Student: The target is an SCP2 domain-containing protein from unclassified Chloroflexota.

Target sequence: MLRAVVSLSIDYLGKLCKGFDLAEEKMAKFPTPQWTQAFMDKLNHDAQYGEIARNWEGDIYLIIDPSGSLSSQVVMYFDLWHGKCRQAYVVDNLDAQKPAFTFKAPYDTMVRVMKGELHVMQALLTRKVHLEGNFTVLMRSVPVVLDFVRCAQEITDSIV

Starting minibinder: MTLKEQVKEARRTFNDAYYAAHYQWQDGEISEEEYDAKVKQIMRDWAEKMIALLGDGAWADYVQ

Predicted starting complex, target first:
């Protein structure tokens, strides 16, 4: 029975895998607009993130200040809601949105987090990443933050 | 085990404990009060482990 079910579903599974593998998971260079879109696609298709973040309500800014090889500030917006990212883009004007949380750090600090050299919660607690927003809410949702960072790490092809 | 491996293990232990507690709370298996207590203990255990491995400066900067 199990082998027969698998055989009958091979064409269907092929279509499903094709739809998920190639069109929706992209690798990109952090912190480009292409990276922002790849990350949104990853968040919307990662089953683990979808489950752990299923009750999360709060949009964010990631504010990446110039340091190292990054010569100008990059700001990214992510509309995070119930395990999905409903909108993401590189922001031209900080006043375009009023996010629930803002995470701000120099580029080199963000790179250390992306490489797994600096744990994101250590960065927040030691103020290497500056947080604006409700800290109590964030502390209850640390696993959501950890999984957000994991997804970012998994889609990053290279770092500038 | 090397120091780098012990640090990675401490991070994994912290992450795993936090994930497990969060799922329990999220699924209604424990109350918000019970979850908040678990979080405090998880954070204390991690801080103590990192200080034991890296000294008081572990929270400031341990990236090589």
């Amino acid at each position: 029975m199990l082998r027969a079910v698998v055989s009958l579903s091979i064409d269907y599974l092929g279509k499903l895998c094709k739809g998920f593998d190639l069109a929706e998971e992209k690798m990109a260079k952090f912190p480009t607009p292409q990276w922002t879109q790849a990350f949104m696609d990853k968040l919307n298709h990662d089953a683990q993130y979808g489950e752990i973040a299923r009750n999360w309500e709060g949009d964010i800014y990631l504010i990446i200040d110039p340091s190292g090889s990054l010569s100008s500030q990059v700001v990214m917006y992510f509309d995070l809601w119930h395990g999905k990212c409903r909108q993401a883009y590189v922001v031209d004007n900080l006043d375009a949105q009023k996010p629930a949380f803002t995470f701000k750090a120099p580029y080199d600090t963000m790179v250390r987090v992306m490489k797994g050299e600096l744990h994101v919660m250590q960065a927040l607690l030691t103020r290497k990443v500056h947080l604006e927003g409700n800290f109590t809410v964030l502390m209850r949702s640390v696993p959501v933050v950890l999984d957000f960072v994991r997804c970012a790490q998994e889609i990053t092809d290279s770092i500038v | 085990m090397t120091l780098k491996e012990q640090v990675k293990e401490a991070r994994r232990t912290f992450n795993d404990a936090y994930y497990a507690a969060h799922y329990q709370w999220q699924d209604g298996e424990i109350s918000e009060e019970e979850y908040d207590a678990k979080v405090k203990q998880i954070m204390r255990d991690w801080a103590e482990k990192m200080i034991a491995l890296l000294g008081d400066g572990a929270w400031a900067d341990y990236v090589q």

Tutor: All structures and outcomes here are computed predictions, and none is a laboratory measurement.

Student: What does Asn15Phe + Tyr18Glu do to the binder in the first trial?

Tutor: The predicted effect is strongly negative. In the starting design, our reference, Asn15 hydrogen-bonds to the target's His119, while Tyr18 lies against target Val142 and Pro143 and bonds to the backbone of Met139. The variant has no reliable placement. Phenylalanine cannot make asparagine's hydrogen bond, and glutamate brings charge to a nonpolar patch, so either could be responsible.

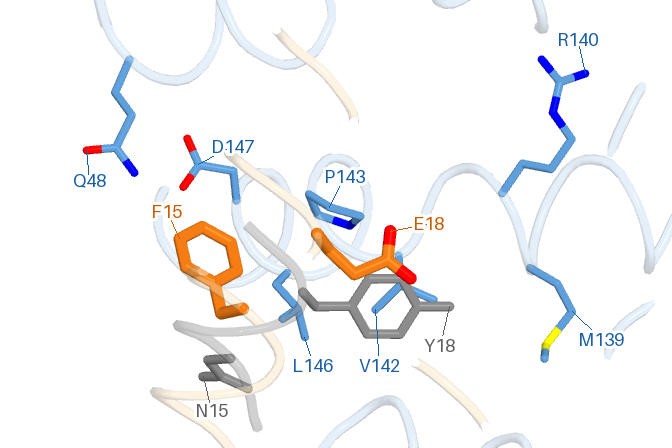
Tyr18Glu and Asn15Phe near target Met139, Val142, Pro143 and Leu146, with old side chains gray, new ones orange and target residues blue. The close-ups each come from a single predicted structure, whose polar contacts are dashed; the text follows the consensus of the predictions, so the two can differ.

Student: What about Tyr19Gln + Asp61Pro?

Tutor: Predicted affinity is essentially unchanged, so the reference stays. Tyr19 rests on the target's Ile52, Pro143 and Leu146 and hydrogen-bonds to Asp147, whereas glutamine keeps only Ile52. Position 61 has little contact either way. New packing by binder Phe14 and Tyr62 may offset the loss.

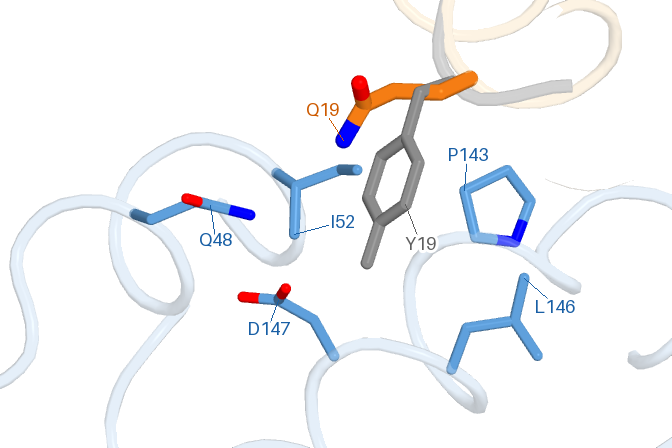
Tyr19Gln beside target Ile52, Pro143, Leu146 and Asp147.

Student: And Tyr19Trp + Asp36Tyr?

Tutor: This is expected to be a much weaker binder, and it cannot be positioned with confidence. Tyrosine at 36 gives up aspartate's salt bridge to the target's Arg140, and tryptophan may be too bulky for the site Tyr19 occupies. The trial cannot separate these explanations.

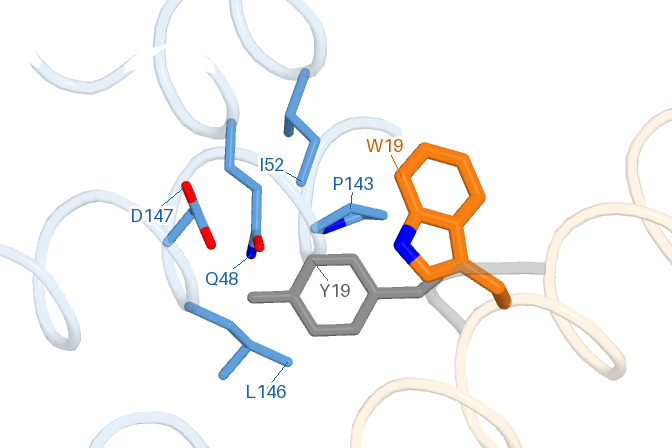
Tyr19Trp with target Gln48, Ile52, Pro143 and Asp147.

Student: How does Tyr23Arg + Gln26Ser fare?

Tutor: Predicted affinity stays about level, and neither substitution is kept. Arg23 abandons tyrosine's contact with target Glu51 and Ile52. Ser26 retains a backbone hydrogen bond to target Arg54 but loses glutamine's side-chain bonds there. Those contacts appear dispensable in this setting.

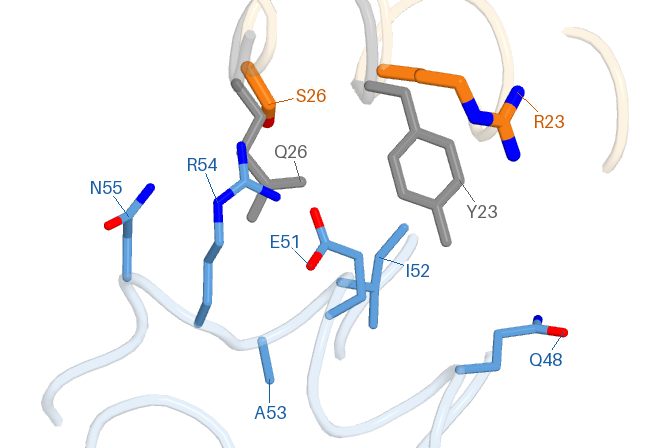
Gln26Ser and Tyr23Arg near target Glu51, Ile52 and Arg54.

Student: What happens with Tyr18Phe + Tyr19Trp + Asp27Glu + Ala60Asn?

Tutor: The combination is expected to hurt badly, and no dependable complex emerges. Phe18 lacks the hydroxyl that bonds to the target's Met139 backbone, and Glu27 lengthens the side chain that paired with target Arg54. Tryptophan at 19 again accompanies a large drop, which makes it a suspect, though it is never tested alone.

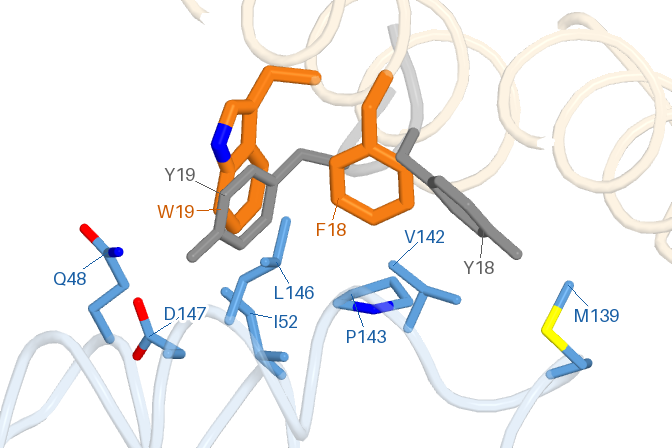
Tyr19Trp and Tyr18Phe among target Ile52, Met139, Val142, Pro143 and Asp147.

Student: What comes of Tyr18Ala + Tyr23Phe?

Tutor: Predicted affinity is lower. Alanine only grazes the target's Val142 and Pro143 and cannot bond to Met139. Phe23 still meets target Ile52, while binder Asp27 loses its salt bridge to Arg54. Since position 23 tolerated arginine earlier, removing the tyrosine at 18 is the likelier cause.

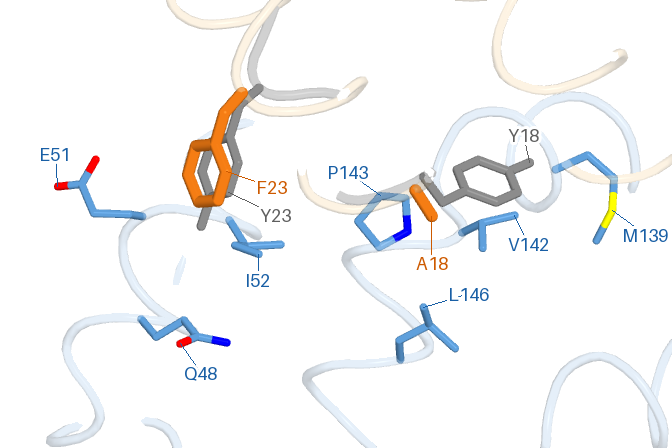
Tyr18Ala and Tyr23Phe with target Glu51, Ile52, Met139, Val142 and Pro143.

Student: What does Arg11Asp + Tyr23Arg do?

Tutor: The predicted effect is positive, and this becomes the reference. Asp11 stays against the target's His119 but gives up arginine's hydrogen bonds to the Gly116 and Glu117 backbone. Arg23 again has no lasting contact. On the binder's third helix, Ala58 now meets target Thr126 and Tyr62 meets Leu125. A short acid may suit the histidine's surroundings better than a long base, but the contacts do not settle which substitution matters.

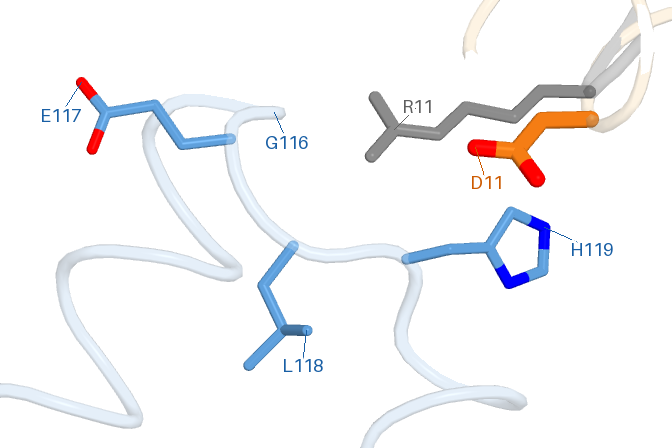
Arg11Asp beside target Gly116, Glu117 and His119.

Student: From that reference, what about Asp11Asn + Tyr19Trp + Gln26Asn + Tyr62Leu?

Tutor: Predicted affinity is far lower. Trp19 sits against target Gln48 and Ile52, leaving Pro143, Leu146 and Asp147 behind, which suggests the larger ring fits poorly in tyrosine's place. Asn26 trades a bond to the target's Ile52 for one to Asn55, and Leu62 cannot hydrogen-bond to the Leu125 backbone. Asn11 keeps its contact with target His119.

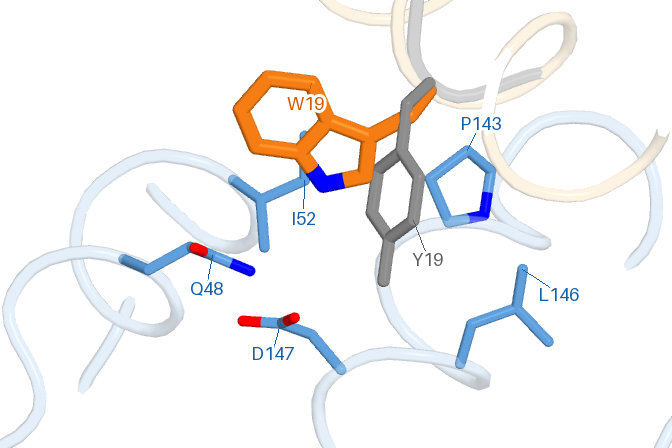
Tyr19Trp near target Gln48, Ile52, Pro143 and Leu146.

Student: And Phe14Leu + Tyr19Leu + Gln26Ser + Asp36Glu?

Tutor: It is expected to be a much weaker binder, and it docks differently. Phe14 covered the target's His119, Met121 and Val142, but Leu14 meets Pro143 instead. Leu19 lies by target Glu51 and Ile52, and Ser26 and Glu36 hold no steady contact. Shrinking both aromatic residues may remove the shape that seats the first helix.

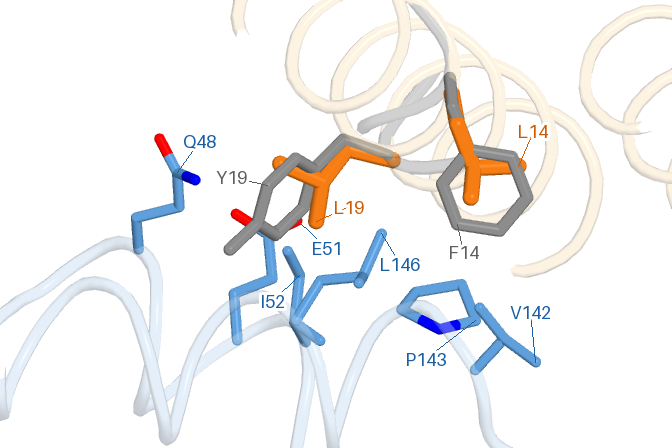
Tyr19Leu and Phe14Leu near target Glu51, Ile52, Val142 and Pro143, with the old binder laid onto the new pose.

Student: How does Lys8Ile + Tyr18Arg + His22Tyr + Met43Asn turn out?

Tutor: The predicted effect is large and negative. Arg18 still lies along target Val142 and Pro143 but loses the bond to Met139, and Asn43 no longer reaches Leu125. Ile8 makes no stable contact. Tyr22 touches more of the target than histidine did, including Ser141 and Val144, yet binder Phe14 comes away from target His119 and Met121. Gains at one spot apparently fail to make up for disturbing that nonpolar packing.

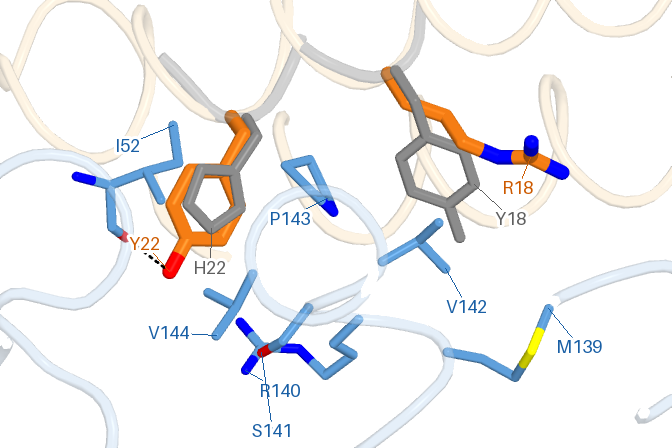
His22Tyr and Tyr18Arg with target Ile52, Met139, Ser141, Pro143 and Val144.

Student: What about Thr13Glu + Met43Val + Trp46Phe + Ala58Lys?

Tutor: This set is expected to help, and all four substitutions enter the reference. Val43 only brushes the target's Leu125 and Met139, which methionine pressed against. Phe46 keeps target Gln122 but releases His119 and Met121. Lys58 stays on target Thr126, and position 13 remains out of contact. Meanwhile binder Lys8 gains a hydrogen bond to the target's Gly116 backbone, and Asp11 gains one to Gln122. Smaller side chains on the second helix may let the first settle better, though no substitution can be credited individually.

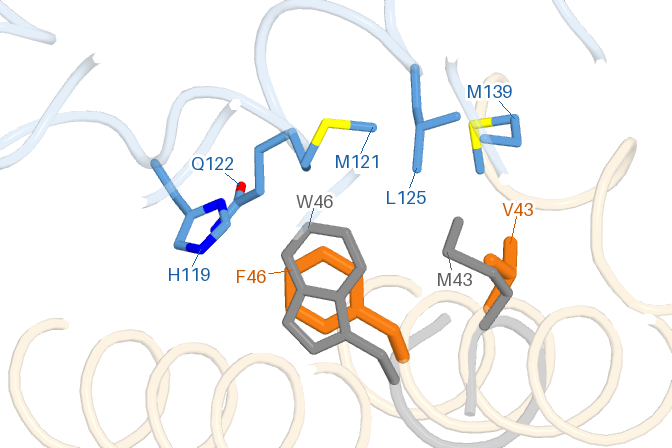
Trp46Phe and Met43Val facing target His119, Met121, Gln122, Leu125 and Met139.

Student: What does Phe14Leu + Tyr19Phe + Glu32Gly + Met50Phe do to that design?

Tutor: Predicted affinity is much lower. Leu14 keeps only Met121 of phenylalanine's target partners. Phe19 preserves the nonpolar packing but, without a hydroxyl, loses the bond to target Asp147. Gly32 forfeits the salt bridge to target Arg140, while Phe50 meets Gln122 as methionine did. The damage is plausibly shared between lost packing and lost polar contacts.

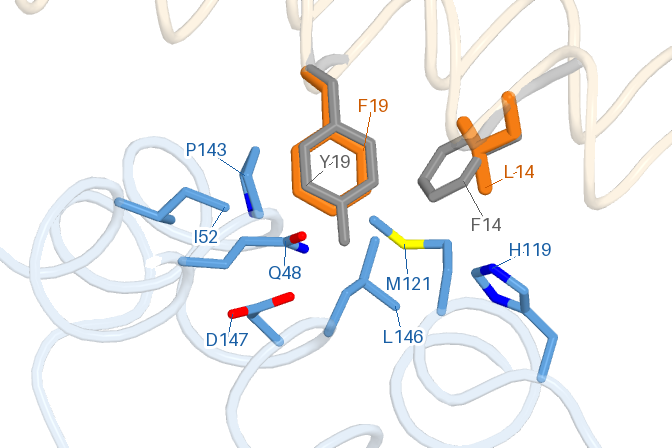
Tyr19Phe and Phe14Leu with target Ile52, His119, Met121, Pro143 and Asp147.

Student: And Asp11Leu + Phe14Arg + Glu32Ser + Tyr62Phe?

Tutor: These are expected to hurt severely, and the binder shifts on the target. Arg14 hydrogen-bonds to target His119 but leaves Met121 and Val142, nonpolar side chains that probably prefer a ring to a charge. Leu11 and Phe62 drop out of steady contact, Ser32 loses the salt bridge to target Arg140, and binder Asn15 no longer bonds to His119.

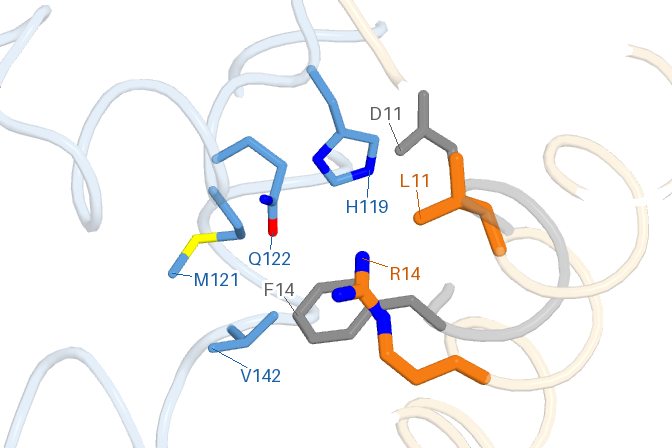
Phe14Arg and Asp11Leu near target His119, Met121, Gln122 and Val142.

Student: What is the outcome for Val39Ala + Tyr62Arg?

Tutor: A weaker binder is expected. Position 39 gives up only a faint contact with the target's Met139. Tyr62 lay against target Leu125 and bonded to its backbone, whereas Arg62 reaches to Glu117, Leu118 and Gln122. As it bonds to Gln122, binder Asp11 and Met50 lose their hold on that residue, so arginine may be displacing useful contacts.

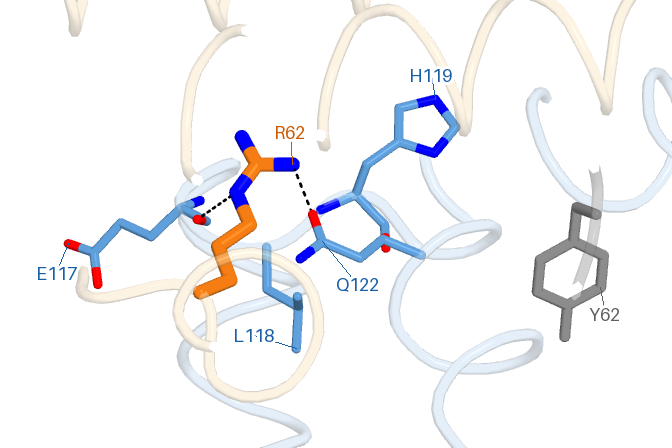
Tyr62Arg beside target Glu117, Leu118 and Gln122, with the old binder laid onto the new pose.

Student: How about Tyr19Leu + Gln26Leu + Glu32Ala + Asp36Glu?

Tutor: The predicted effect is negative. Leu19 hardly reaches target Ile52 and Pro143 and loses Asp147. Leu26 lies against target Arg54 without glutamine's hydrogen bonds. Ala32 lets go of target Arg140, although Glu36 maintains its own salt bridge there. Nonpolar replacements for several polar partners probably add up to the loss.

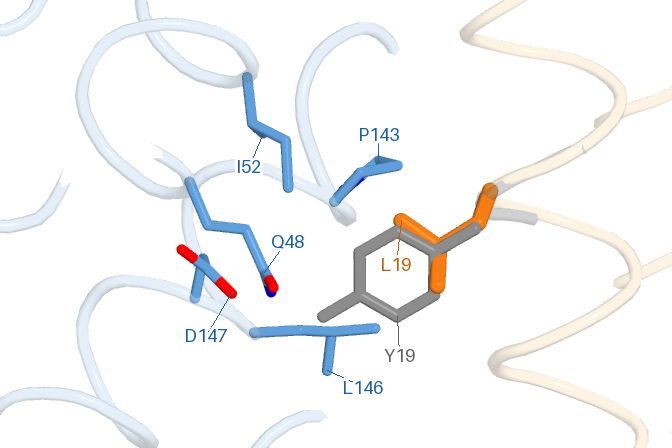
Tyr19Leu with target Ile52, Pro143, Leu146 and Asp147.

Student: What happens with Gln26Phe + Tyr35Leu?

Tutor: Predicted affinity is sharply lower, with no trustworthy binding arrangement. Gln26 hydrogen-bonded to the target's Ile52 and Arg54, and Tyr35 lay along Arg140 and bonded to its backbone. Neither new side chain can make such bonds. Because serine was tolerated at 26, phenylalanine's bulk or the loss of Tyr35 seems a better explanation than glutamine's missing bonds alone.

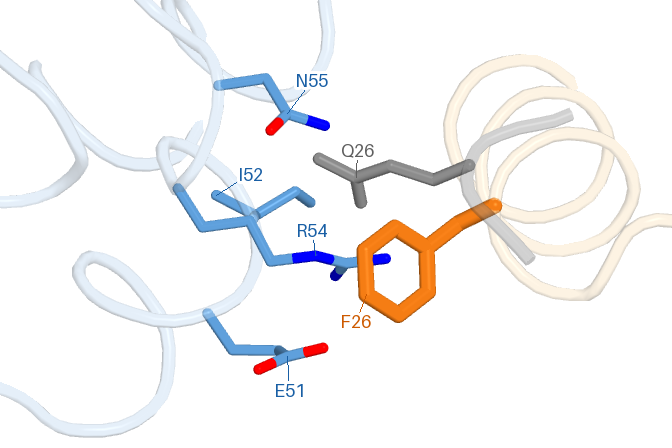
Gln26Phe near target Glu51, Ile52, Arg54 and Asn55, with the variant laid onto the earlier design's pose.

Student: And Lys8Leu + Phe14Glu + Tyr19Leu + Phe46Tyr?

Tutor: This variant is expected to be a far weaker binder. Leu8 loses the bond to target Gly116. Glu14 puts a charge against target Met121 and leaves His119 and Val142, while Leu19 again makes only glancing contact. Tyr46 adds contact with target Met121, apparently too little to replace the rings removed from the first helix.

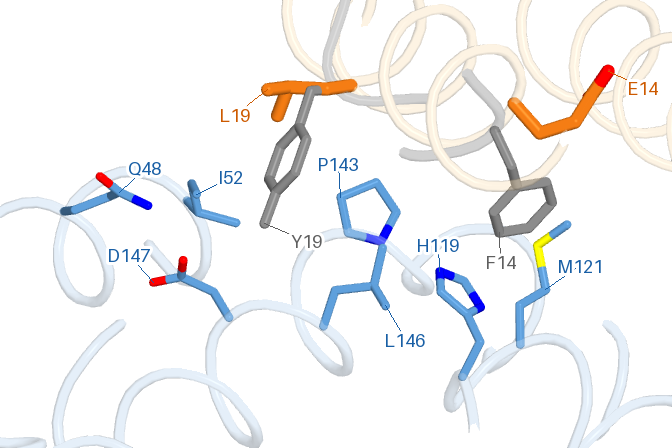
Tyr19Leu and Phe14Glu with target Ile52, His119, Met121, Pro143 and Asp147.

Student: Which design comes out best overall?

Tutor: The one carrying Arg11Asp + Tyr23Arg and Thr13Glu + Met43Val + Trp46Phe + Ala58Lys. Its predicted affinity is much higher than the starting design's, and its interface is modelled with confidence.

Final sequence: MTLKEQVKEADREFNDAYYAAHRQWQDGEISEEEYDAKVKQIVRDFAEKMIALLGDGKWADYVQ

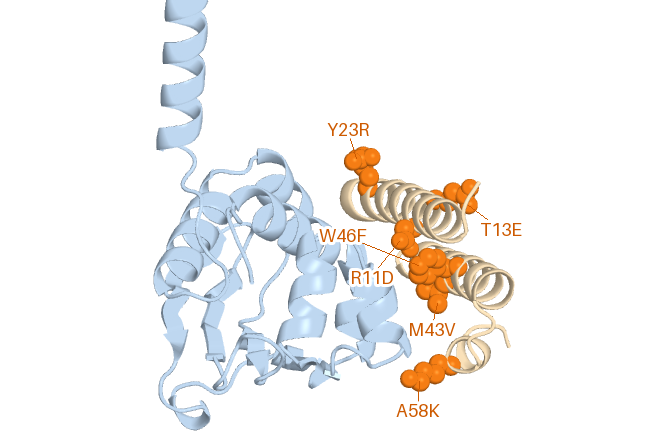
The final complex, with the target pale blue, the binder pale orange and side chains that differ from the start as orange spheres.

Student: So what does this target want from a binder?

Tutor: The predictions favor an aromatic face on the first helix, though the evidence comes from combined substitutions. Binder Phe14 covers target His119, Met121 and Val142, and Tyr18 covers Val142 and Pro143 while bonding to the Met139 backbone. Every variant replacing either fares worse. Binder Tyr19 spans target Ile52, Pro143 and Leu146 and reaches Asp147, although glutamine is tolerated there in one pairing.

Around that face, they favor polar partners: binder Asp11 and Asn15 by target His119, Gln26 and Asp27 by Arg54, and Glu32, Tyr35 and Asp36 around Arg140. Binder Tyr62 suits target Leu125, the smaller Val43 and Phe46 belong to the best combination, and position 23 needs no steady contact.

They disfavor charged or smaller residues at binder positions 14 and 18, tryptophan or leucine at 19, and combinations that strip the acids facing the target's Arg140.